A helical protein surface crowded with charges is awkward to bind. Its glutamates and arginines are well served by water, so a binder must replace the hydrogen bonds it strips away, with only scattered nonpolar side chains to pack against. This was the problem posed by the probable D-xylose utilization operon transcriptional repressor (gntR) of Paenarthrobacter nicotinovorans.

Target sequence: MDATSKRLTRTTVASQVRDFIVMEIAQGRLPLGAPVREMEIAAQLGTSQTPVREAFRELAALGLLESRIHVGTRVRQLAEKDLVEAVPIRSALEGIAGRLAANNYHKHAEEVRGSFEAMKEVAEGGDRRVFAAASTTFHRSVVRAAENASLLRAWNALGIEVMTILAMASSDIPLDDAAESHRPIVDALEAGDPELAEHALTHHVAAYLPATAHSNGGVDAAVQAS

Starting antibody Fv: VH: EVQLVESGGGLVQPGGSLKLSCAASGFTFSGYAMNWVRQAPGKGLEWVARIRSKANSYATYYADSVKDRFTISRDDSKNTAYLQMNNLKTEDTAVYYCARNPYKYLSHFDYWGQGTLVTVSS VL: QTVVTQEPSLTVSPGGTVTLTCGSSTGAVTEGHYPNWVQQKPGQAPRGLIGDTYNKHSGTPARFSGSLLGGKAALTLSGVQPEDEAEYYCLLYYGGAWVFGGGTKLTVL

All structures and binding effects here were computed, not measured. Residues are numbered sequentially along each chain, not by an antibody scheme. Each candidate was made from and compared with the reference, the best design so far. The first reference was the starting Fv, which had no reliably predicted placement on the target.

## Candidate 1

The light-chain H33→Y/D52→N variant was expected to bind as poorly as the reference. It enlarged a CDR-L1 ring and removed a CDR-L2 charge, but its placement remained too uncertain to assign contacts. Neither mutation was kept.

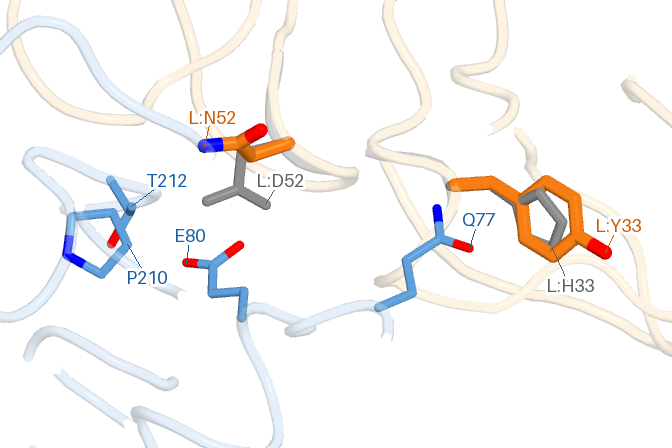
Light-chain H33→Y/D52→N near target Q77, E80, P210 and T212, with the old binder laid onto the new pose (old side chains gray, new orange, target residues blue). Throughout, dashed lines are the polar contacts of just the one model drawn; the text follows the consensus of the predictions, so the two can differ.

## Candidate 2

With heavy-chain S107→Y/light-chain H33→Y, the binder was predicted to be as poor a hit as the reference. Tyrosines in CDR-H3 and CDR-L1 offered more aromatic surface, yet no dependable binding mode emerged. The reference stood.

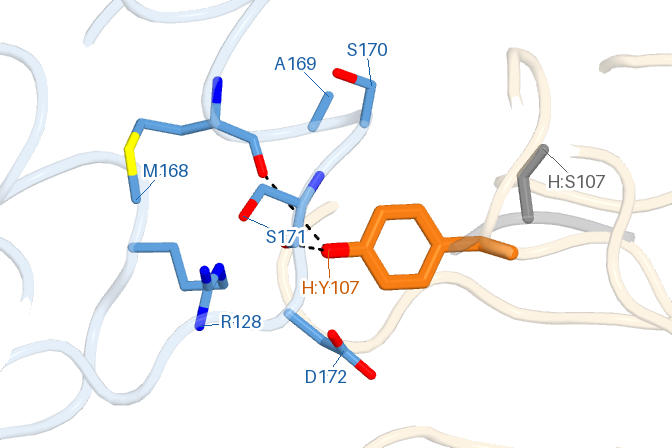
Heavy-chain S107→Y near target R128, M168 and D172, with the old binder laid onto the new pose.

## Candidate 3

Heavy-chain R50→K/light-chain E31→L/light-chain Y93→N appeared to leave predicted binding just as poor. Neither design could be placed with confidence, so contacts could not explain the result. All three mutations were dropped.

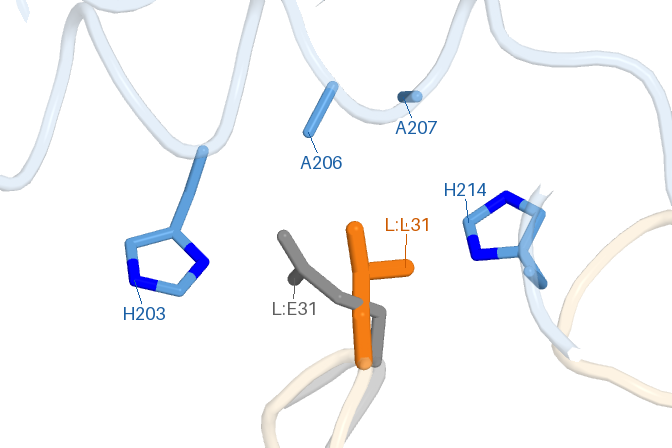
Light-chain E31→L near target H203, A206, A207 and H214, with the old binder laid onto the new pose.

## Candidate 4

Heavy-chain L106→M/light-chain H33→Y was predicted to leave the Fv no more able to bind. A more flexible nonpolar side chain in CDR-H3, paired with the CDR-L1 tyrosine, left the placement unresolved. The starting Fv remained the reference.

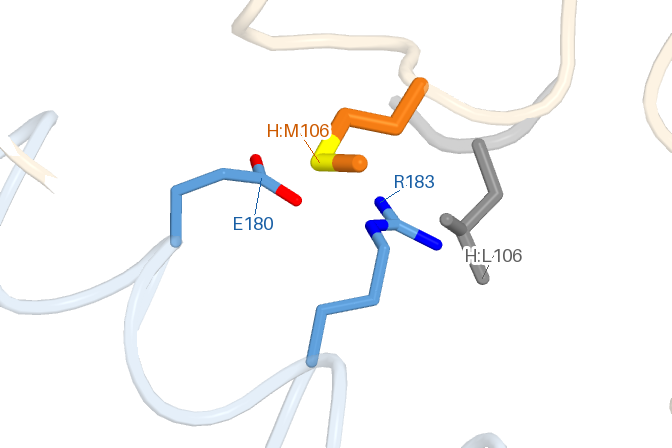
Heavy-chain L106→M near target E180 and R183, with the old binder laid onto the new pose.

## Candidate 5

What heavy-chain A55→K/heavy-chain L106→F/light-chain G32→S produced was far tighter predicted binding, and this became the reference.

Contacts could now be assigned. Heavy-chain F106 in CDR-H3 lay against target A118, E121 and V122, where two small nonpolar side chains and a glutamate's methylenes suit an aromatic ring. Light-chain S32 in CDR-L1 rested on target E111 and hydrogen-bonded to it, offering a hydroxyl that glycine lacks. Heavy-chain K55 in CDR-H2 only grazed target A123, E124 and D176. The phenylalanine and serine seemed the likelier contributors, but no mutation was tested alone.

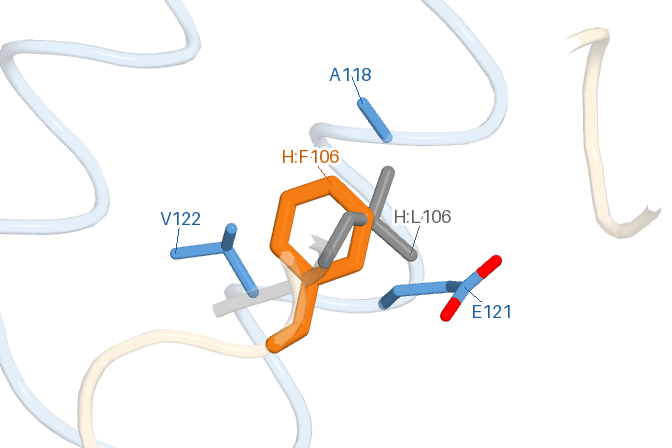
Heavy-chain L106→F near target A118, E121 and V122, with the old binder laid onto the new pose.

## Candidate 6

The predicted effect of light-chain E31→D was that binding got neither stronger nor weaker. The CDR-L1 glutamate had packed against target T137 and formed salt bridges with target R140 and R144. The shorter aspartate kept these contacts and added a hydrogen bond to T137.

Elsewhere, light-chain S32 lost its hydrogen bond to target E111, and heavy-chain R52 approached the like charge of target K120. Gains and losses may have cancelled, and the reference stood.

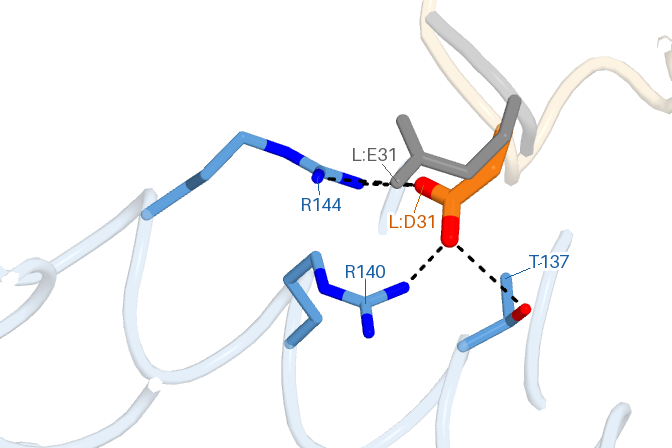
Light-chain E31→D with target T137, R140 and R144.

## Candidate 7

The heavy-chain S107→L/light-chain E31→D/light-chain D52→S variant was expected to bind more tightly than the reference, and replaced it.

Heavy-chain S107 had made no lasting contact, whereas leucine packed against target A118, which heavy-chain F106 relinquished. Light-chain D31 again kept the salt bridges and hydrogen-bonded to target T137, now also touched by light-chain Y34. Light-chain D52 had brushed target M23, while serine made no steady contact.

Since E31→D alone had been neutral, the gain plausibly involved the leucine's packing, the removal of a carboxylate beside a nonpolar methionine, or the combination.

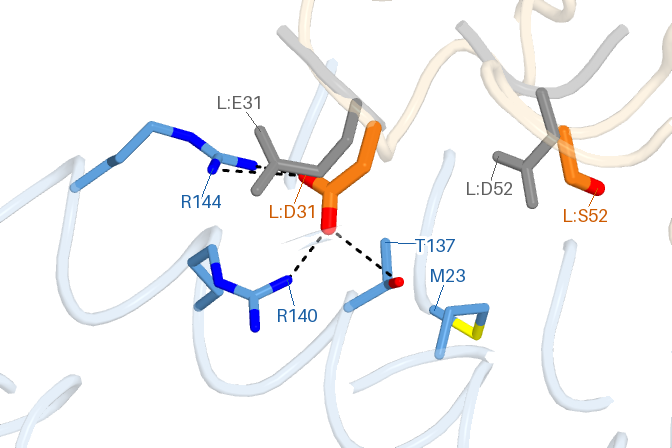
Light-chain E31→D/D52→S with target M23, T137, R140 and R144.

## Candidate 8

With heavy-chain G31→N/N101→I and light-chain H33→Y/K56→R, the binder was a predicted hit comparable to the reference. Light-chain Y33 preserved the histidine's hydrogen bond to target E110 and added packing against target E110 and E111. Light-chain R56, like the lysine, only skimmed the area around target Q44, and neither new heavy-chain residue held a contact.

Heavy-chain K55 gained a salt bridge to target D176, but heavy-chain R52 lost one to target E117, possibly an even trade. Nothing was carried forward.

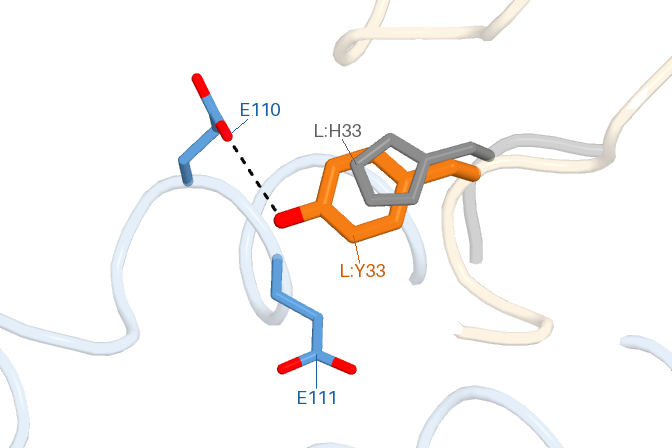
Light-chain H33→Y with target E110 and E111.

## Candidate 9

Heavy-chain A59→D/light-chain H33→Y appeared to have no real effect on modelled binding. Heavy-chain position 59 in CDR-H2 engaged the target with neither side chain. The tyrosine again kept the bond to target E110 and leaned on target E111.

Heavy-chain R52 and S53 lost polar contacts with target E117 and E124 respectively, perhaps offsetting that packing. The reference was unchanged.

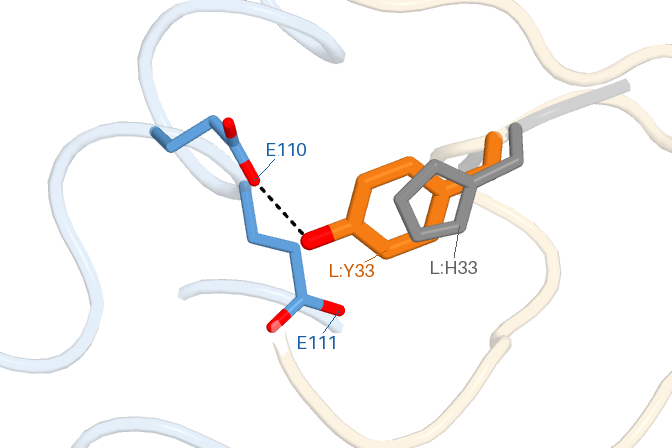
Light-chain H33→Y beside target E110 and E111.

## Candidate 10

Heavy-chain P102→R/Y105→D with light-chain H33→Y was predicted to leave the Fv about as able to bind. Both CDR-H3 positions lacked steady contacts before and after, so the new charges had no lasting target partner. The tyrosine repeated its bond to target E110 and its packing against target E111, without net benefit. The mutations were set aside.

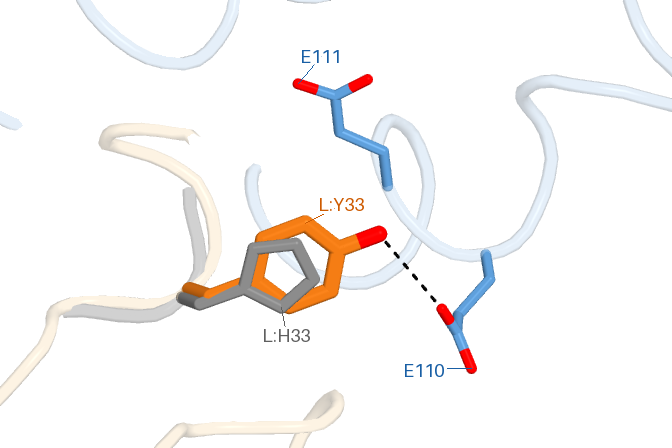
Light-chain H33→Y near target E110 and E111.

## Candidate 11

What heavy-chain S57→R with light-chain H33→Y/N36→Y produced was essentially unaltered predicted binding. Of these positions, only light-chain 33 engaged the target, keeping its hydrogen bond and adding packing against target E110 and E111.

The Fv shifted. Heavy-chain K104 gained a salt bridge to target D19 while heavy-chain R52 lost its bridge to target E117, suggesting that contacts were merely redistributed. The reference was retained.

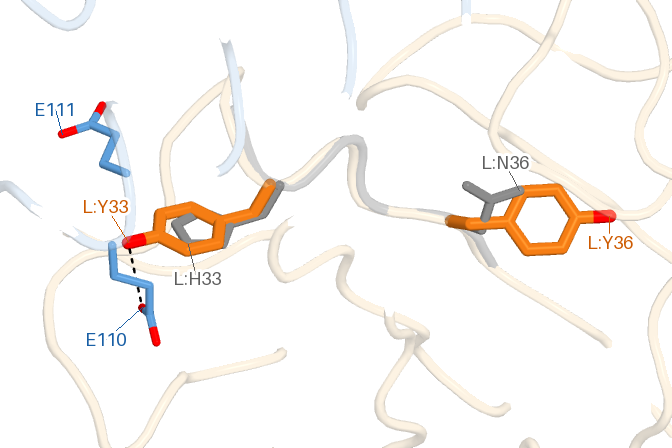
Light-chain H33→Y/N36→Y with target E110 and E111, the old binder laid onto the new pose.

## Candidate 12

The predicted effect of heavy-chain K54→T/N101→I/Y105→E with light-chain H33→Y/K56→R was stronger binding, and all five entered the reference.

Light-chain Y33 retained the bond to target E110 and added packing against target E111. Heavy-chain E105 just reached target V130, where tyrosine had held no contact. Heavy-chain positions 54 and 101 remained unengaged, and light-chain R56 lost the lysine's glancing touch on target Q44. Elsewhere, heavy-chain Y103 and L107 gained packing against target E121 and V122 respectively, and light-chain T26 hydrogen-bonded to target E110.

Three of these mutations had brought no gain in candidate 8. That pointed tentatively to heavy-chain K54→T or Y105→E, perhaps through loop positioning, but their own contacts did not explain the improvement.

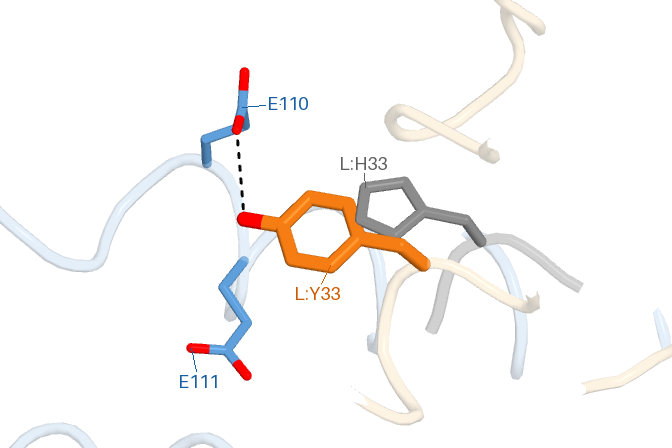
Light-chain H33→Y alongside target E110 and E111.

## Candidate 13

The heavy-chain L107→I variant was expected to bind about as well as the reference. Both isomers packed against target V122, suggesting that either branching pattern fitted. The pose shifted, with heavy-chain R52, S53 and K55 gaining contacts to target E124 while light-chain Y93 let go of target E121. Leucine was kept.

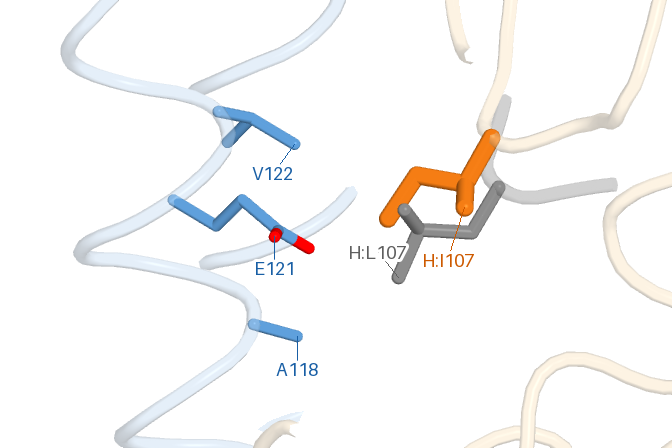
Heavy-chain L107→I with target A118, E121 and V122.

## Candidate 14

With heavy-chain T54→Y, the binder was computed to be a hit comparable to the reference. Neither side chain held a target contact, so this CDR-H2 position probably had room for both. New contacts elsewhere, including heavy-chain N56 against target E124, brought no clear advantage. Threonine stayed.

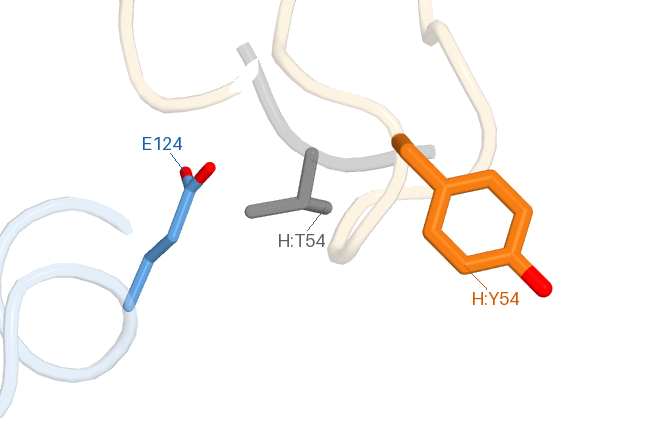
Heavy-chain T54→Y with target E124.

## The resulting design

Candidate 12 was the best overall, with a confidently modelled interface and far better predicted binding than the start. It combined the mutations of candidates 5, 7 and 12.

Final sequence: VH: EVQLVESGGGLVQPGGSLKLSCAASGFTFSGYAMNWVRQAPGKGLEWVARIRSTKNSYATYYADSVKDRFTISRDDSKNTAYLQMNNLKTEDTAVYYCARIPYKEFLHFDYWGQGTLVTVSS VL: QTVVTQEPSLTVSPGGTVTLTCGSSTGAVTDSYYPNWVQQKPGQAPRGLIGSTYNRHSGTPARFSGSLLGGKAALTLSGVQPEDEAEYYCLLYYGGAWVFGGGTKLTVL

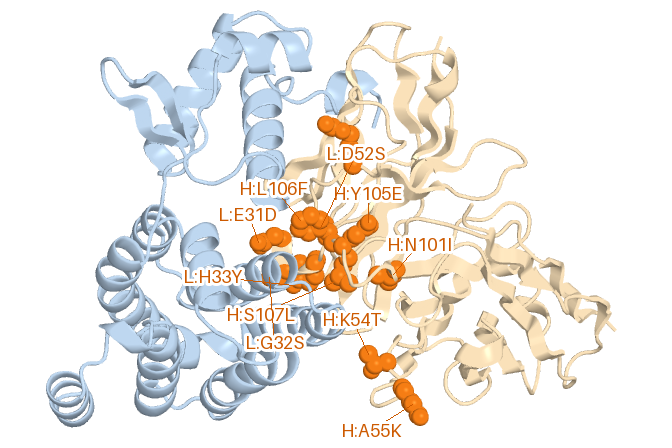
The whole final complex, with the target pale blue, the binder pale orange and side chains that differ from the start as orange spheres.

## What this target wants

The predictions favored a CDR-L1 matched to both kinds of target charge. Light-chain position 31 carried an acid, D or E, for target R140 and R144. Hydroxyl-bearing light-chain T26, T30, S32 and Y33 hydrogen-bonded to target E110 or E111, though histidine also served at 33. Heavy-chain R50 and R52 supplied positive charges for target E121 and E124 respectively, supported by hydrogen bonds from heavy-chain S53 and Y103 and light-chain Y93.

For packing, they favored an aromatic at heavy-chain 106, which ended against target M23 and Q27, and leucine or isoleucine at heavy-chain 107 against target V122. Light-chain Y34 and Y93 covered target A118.

Every improvement came from grouped mutations, so individual preferences remained inferences. The predictions argued against relying on light-chain H33→Y by itself, or on a new contact gained at the cost of an established one. Adding bulk or charge at positions without a target partner usually brought no predicted benefit.